Scientist: The target is a C-type lysozyme inhibitor domain-containing protein from Hyphomicrobiales.

Target sequence: MASLAFALLLATAAHAEDAAVTAKFACADDKSIAANFGSDNVELSLSDGREMTLPQVISGSGARYANSDESVVFWNKGNTAFITEGPDETMTYADCTTD

Starting minibinder: MSEEEMLKNFKEALEYLKKKYNADLGYKEYENVLSLIWNYGGGKDRRSLNFDKEDLKKLSKEESFEFIEEKFYKLYEKYYLEDQ

Structure prediction before any mutation:
Amino acid sequence: MASLAFALLLATAAHAEDAAVTAKFACADDKSIAANFGSDNVELSLSDGREMTLPQVISGSGARYANSDESVVFWNKGNTAFITEGPDETMTYADCTTD
Amino acid sequence: MSEEEMLKNFKEALEYLKKKYNADLGYKEYENVLSLIWNYGGGKDRRSLNFDKEDLKKLSKEESFEFIEEKFYKLYEKYYLEDQ
């Protein structure tokens, strides 16, 4: 009984390591974002074909993920999100929402 | 609080932080978000913070200054003080 219970705990720990939150955001101009949220990053697949992984960074509110020079920023709060790009923070993916 | 009053508080907080930290701060306004923009390293480096407008509208002026400074100081500590 102890061995079986120990094995179940290992199985749940392995399952927890694979647990991730995923979301599909529908954005303005028929754009979309598929997001796979990790513990300290997000994996994005964009409707323009790009795939990227952005580490989580400090934000005022919500969750903010950006590459090292912040040339790409993904921001998410609740069921809303956007992406900005470049030094002028151009909103390339706007009004993004998910269920 | 109105969006106009919230924006006034945000701008005043930025002016306070510019003076206190000798920091090049600006902002960009989106429909639902204010982005605080910090340029440093002689203009070669840039970091931003995003603030949800509805969150800011829930705060008094004093609470807004405290909240914005708290977040900016974490950024300042990480990218200015720790990299010196």

All structures here are predicted, and every binding outcome is inferred from them rather than measured.

What do the binder replacements L49M, F51M, D52A and L75A do?

Colleague: Predicted binding is greatly reduced. In the starting binder, Leu49, Phe51 and Leu75 cover the target's Ile58 to Gly60 loop, while Asp52 forms a salt bridge with target Lys77. The mutant cannot be placed reliably, so which change matters is unclear.

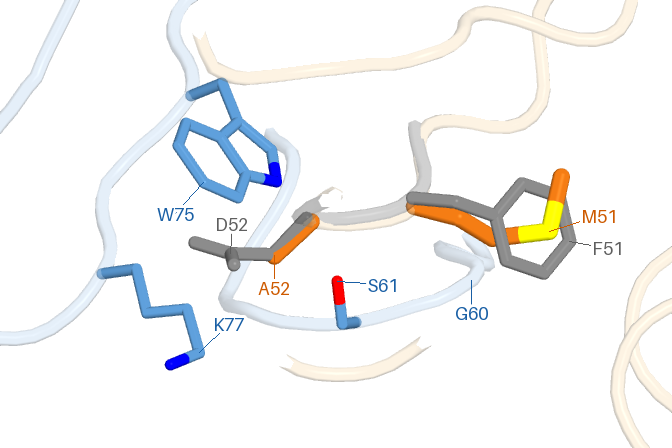
D52A and F51M overlaid on the earlier pose, with old side chains gray, new ones orange, and target Gly60, Ser61, Trp75 and Lys77 blue. Only one of the repeated predictions is pictured each time, with dashes for its possible hydrogen bonds; the text goes by what most predictions agree on, which may be fewer bonds.

Scientist: What about S48E alone?

Colleague: It is predicted to bind much worse. Ser48, on the binder's third strand, hydrogen bonds through its backbone to target Arg64 and Glu70. The mutant has no dependable pose, but target Glu70 and Glu89 may repel an added glutamate.

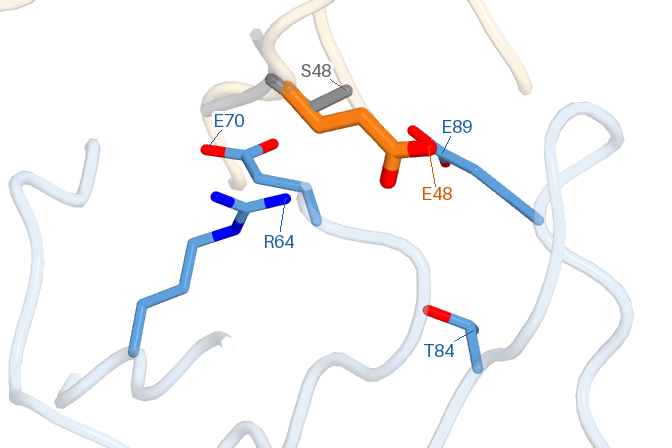
S48E overlaid on the earlier pose, beside target Arg64, Glu70 and Glu89.

Scientist: And N50F, on the same strand?

Colleague: Predicted binding is greatly improved, making this the baseline. Asn50 packed against only target Trp75. Phenylalanine keeps the backbone pairing with target Gly60 and Ser61 and also reaches Arg64, Val73, Phe82 and Glu89. Covering this partly aromatic patch probably helps.

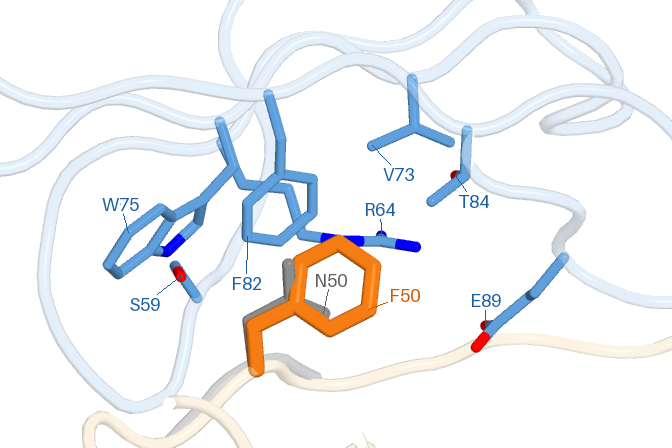
N50F among target Arg64, Val73, Trp75 and Phe82.

Scientist: Suppose we add Y30R, R47K, K71G and K78R.

Colleague: That mutant is expected to be a much weaker binder. Arg30 gains a salt bridge to target Glu89, but Lys47 loses the hydrogen bond to target Ser68, and Gly71 no longer rests against target Gly60. Glycine may also destabilize the binder's third helix.

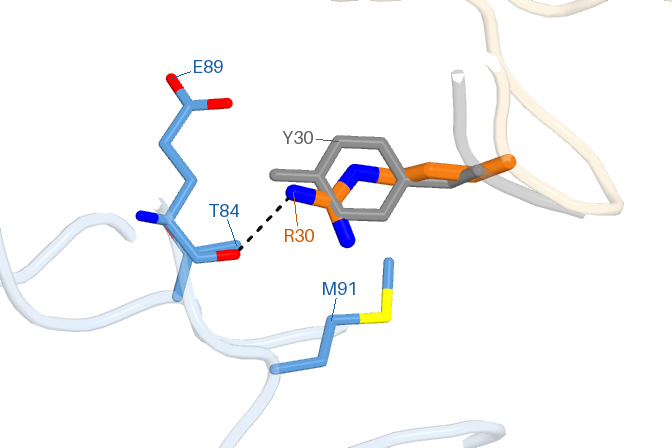
Y30R beside target Thr84, Glu89 and Met91.

Scientist: How do K28Q, S48N, F67Y and K78M fare?

Colleague: Predicted binding is sharply reduced. Asn48 adds a side-chain hydrogen bond to target Arg64, and Tyr67 bonds to target Gly60 and Ser61. However, Gln28 loses its hold on the target backbone at Asp88 and Glu89, and binder Leu75 leaves target Ile58. Those losses may outweigh the gains.

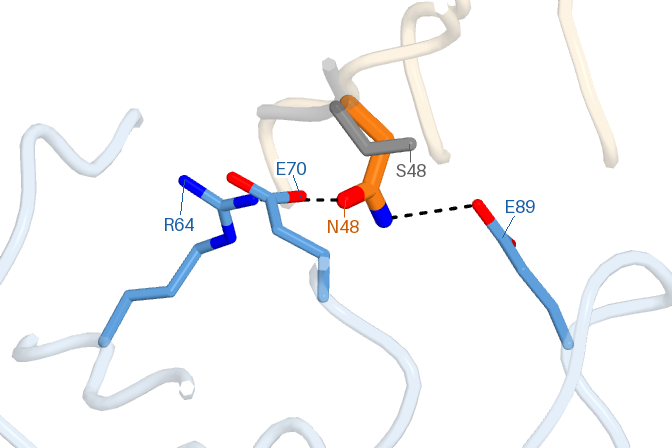
S48N with target Arg64, Glu70 and Glu89.

Scientist: What happens with D24N, F50T and K74E?

Colleague: This mutant is predicted to bind better and becomes the baseline. Thr50 covers less surface than phenylalanine but still touches target Trp75 and Phe82, hydrogen bonds to Arg64, and restores a backbone bond to Ser59. Binder Asn24 makes no lasting contact, and Glu74 stays against target Ile58. Threonine may contribute, but its effect isn't isolated.

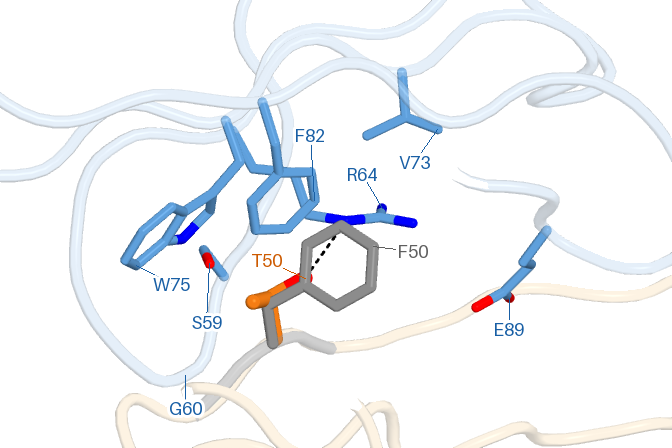
F50T with target Ser59, Arg64, Trp75 and Phe82.

Scientist: And E5A, S35K, R47K and T50I?

Colleague: By the model, that is far less likely to bind. Ile50 cannot make threonine's hydrogen bond to target Arg64, and the backbone bond to Ser59 goes too. Lys35 forms a salt bridge with target Glu89, but binder Tyr30, Ile37 and Ser48 lose contacts with that residue. Lys47 lacks the bridge to target Glu70, while Ala5 lies outside the interface.

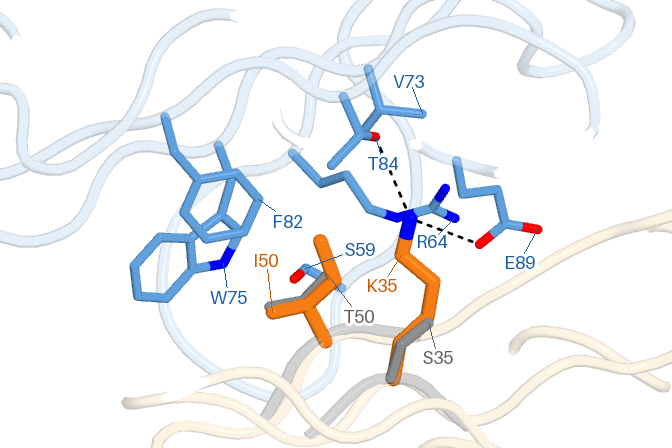
T50I and S35K near target Ser59, Arg64, Thr84 and Glu89.

Scientist: What of K28R, Y30F, F51L and K71E?

Colleague: It is predicted to bind much worse. Phe30 still meets target Met91 but, lacking the hydroxyl, loses tyrosine's hydrogen bonds to Glu89, although binder Arg28 picks up that residue's backbone. Binder Leu51 and Glu71 remain against target Gly60, but positions 50 and 71 stop bonding to target Ser59.

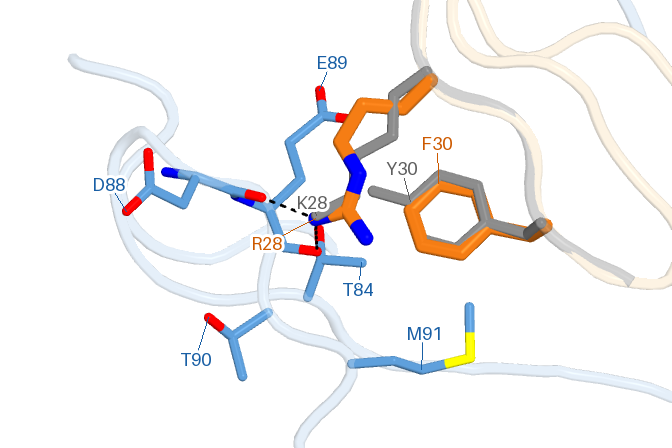
Y30F and K28R beside target Asp88, Glu89 and Met91.

Scientist: How about N39V, G41N, L81H and D83L?

Colleague: Predicted binding is improved, and all four enter the baseline. None touches the target consistently. Elsewhere, binder Arg46 gains packing against target Pro87, while Tyr30 loses its bond to the target Glu89 side chain and Arg47 its bridge to target Glu70. These contacts don't explain the gain.

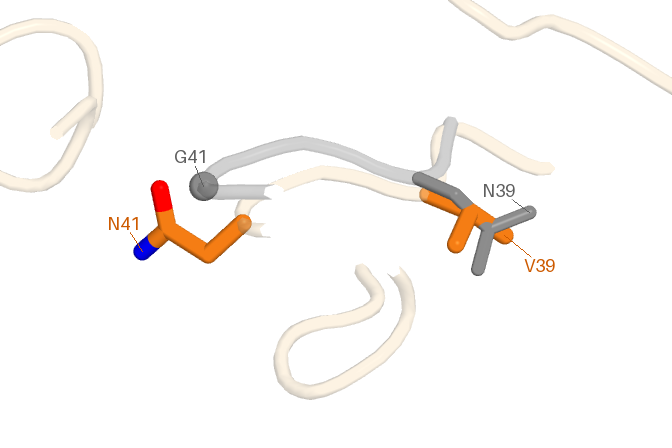
N39V and G41N, with no target residue near enough to draw.

Scientist: What do E31D, D52F and E74Q do to that baseline?

Colleague: The result is expected to be a far weaker binder, with no reliable placement. In the baseline, Glu31 sits near the like-charged target Asp95, Glu74 touches target Ile58, and Asp52 pairs with target Lys77. Phenylalanine cannot supply that salt bridge, which is one possible cause.

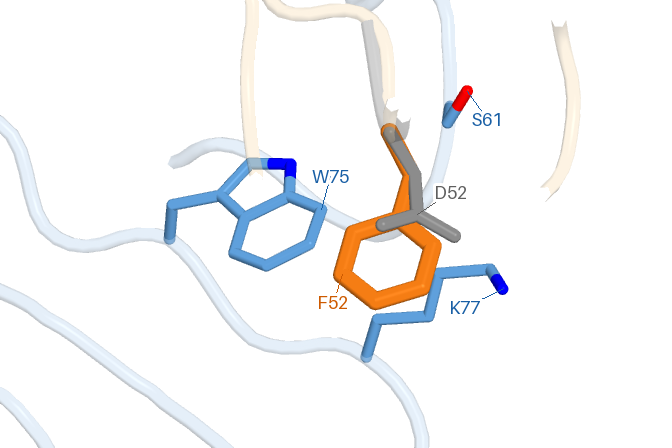
D52F overlaid on the earlier pose, with target Ser61, Trp75 and Lys77.

Scientist: And S35H by itself?

Colleague: Predicted binding is reduced. On the binder's second strand, histidine keeps serine's hydrogen bond to target Glu89 and adds contact with Phe82, but binder Arg46 leaves target Pro87. A small side chain may fit here more easily.

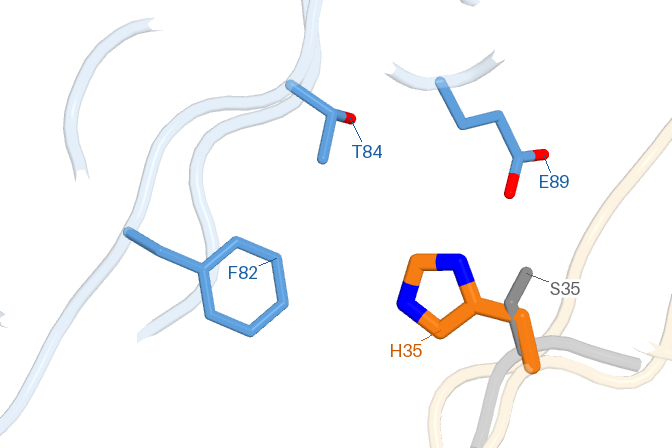
S35H beside target Phe82, Thr84 and Glu89.

Scientist: What comes of T50I, K71I and E74M?

Colleague: This mutant is less likely to bind, by the model. Ile50 trades the hydrogen bond to target Arg64 for packing. Ile71 and Met74 preserve the contacts at their positions, but Leu75 and Lys78, on the same binder helix, come away from target Ile58.

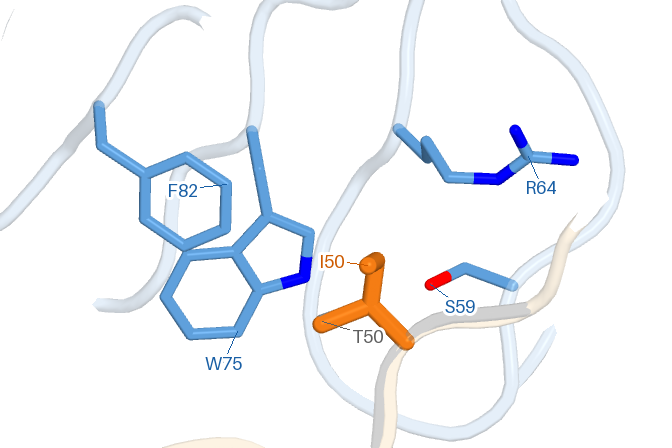
T50I with the old binder overlaid on the new pose, near target Ser59, Arg64, Trp75 and Phe82.

Scientist: Consider V33P, L34I, T50M and E74K.

Colleague: Predicted binding is greatly reduced. Met50 reaches target Val73 but loses the hydrogen bond to Arg64. Pro33 gives up valine's contact with target Trp75 and, having no backbone amide hydrogen, may disrupt the second strand. Lys74 only grazes target Ile58, and binder Ile34 stays out of the interface.

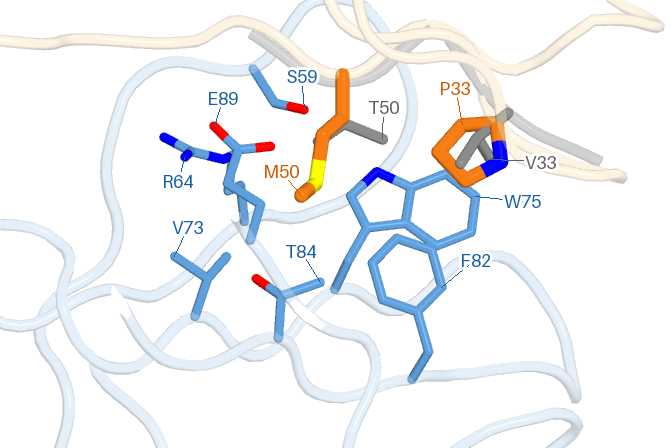
T50M and V33P among target Arg64, Val73, Trp75 and Phe82.

Scientist: And S35N, F51Y, K71I and K78A?

Colleague: That is predicted to bind far worse. The first three replacements keep their target partners, but the short Ala78 hardly reaches target Ile58. Binder Leu75 also loses Ile58, and Thr50 loses target Phe82, so looser packing may be responsible.

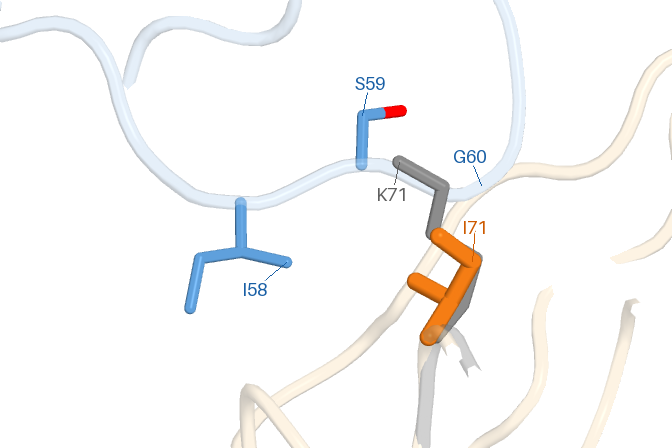
K71I beside target Ile58, Ser59 and Gly60.

Scientist: What does D55S do?

Colleague: Predicted binding is essentially unchanged, and the baseline keeps Asp55. From the binder's second helix, aspartate bonds to target Ser61 and forms a salt bridge with Lys77, whereas serine only hydrogen bonds to Lys77. Binder Asp52 may already supply enough negative charge.

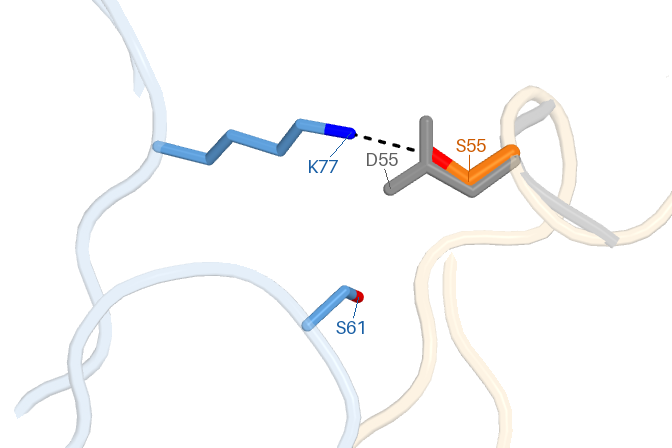
D55S with target Ser61 and Lys77.

Scientist: And T50Q?

Colleague: It is expected to be a much weaker binder. Glutamine still hydrogen bonds to target Arg64 and touches Trp75 and Phe82, so those contacts alone don't suffice. The backbone bond to target Ser59 disappears, and binder Leu75 leaves target Ile58, suggesting that the binder sits less well against that loop.

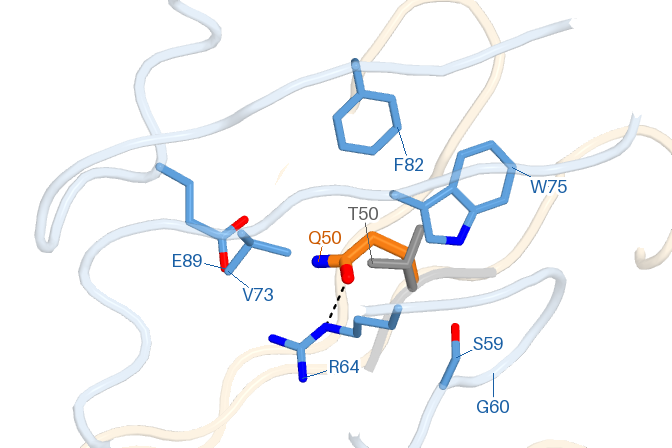
T50Q with target Ser59, Arg64, Trp75 and Phe82.

Scientist: Which design is best overall?

Colleague: The baseline carrying D24N, N39V, G41N, N50T, K74E, L81H and D83L, which is predicted to bind far better than the start.

Its sequence: MSEEEMLKNFKEALEYLKKKYNANLGYKEYENVLSLIWVYNGGKDRRSLTFDKEDLKKLSKEESFEFIEEKFYELYEKYYHELQ

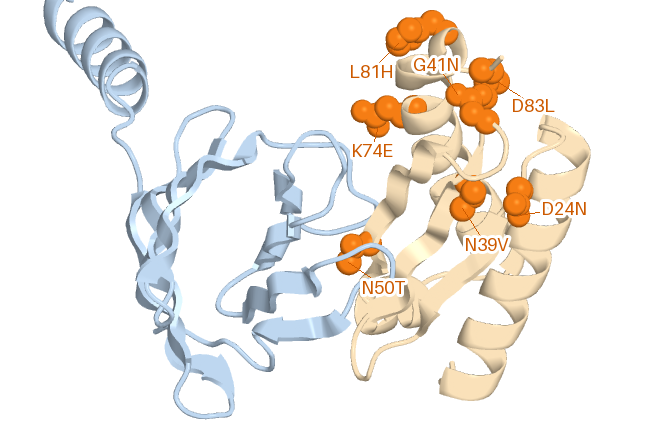
The final complex, with the target pale blue, the binder pale orange, and side chains that differ from the start as orange spheres.

Scientist: So what does this target want from a binder?

Colleague: The predictions favor a third strand whose backbone bonds to the target's Ser59 to Ser61 loop, with binder position 50 against target Trp75 and Phe82. Phenylalanine there far outdoes asparagine, and threonine, found in the best design, far outdoes glutamine. Isoleucine and methionine appear only in combinations predicted to bind worse.

Around that center, they favor hydrophobic binder residues Leu49, Phe51 and Leu75, plus the long Lys78, over target Ile58 to Gly60, and Val33 against the aromatic patch. They also favor keeping an acidic Asp52 facing target Lys77, and Tyr30, Arg46 and the small polar Ser35 and Ser48 around target Glu89. The charge at binder position 55 seems dispensable.

They disfavor glutamate at binder position 48, histidine at 35 and glutamine at 50. Combined replacements also caution, less directly, against removing Asp52, putting proline in the second strand, or loosening the third helix from target Ile58.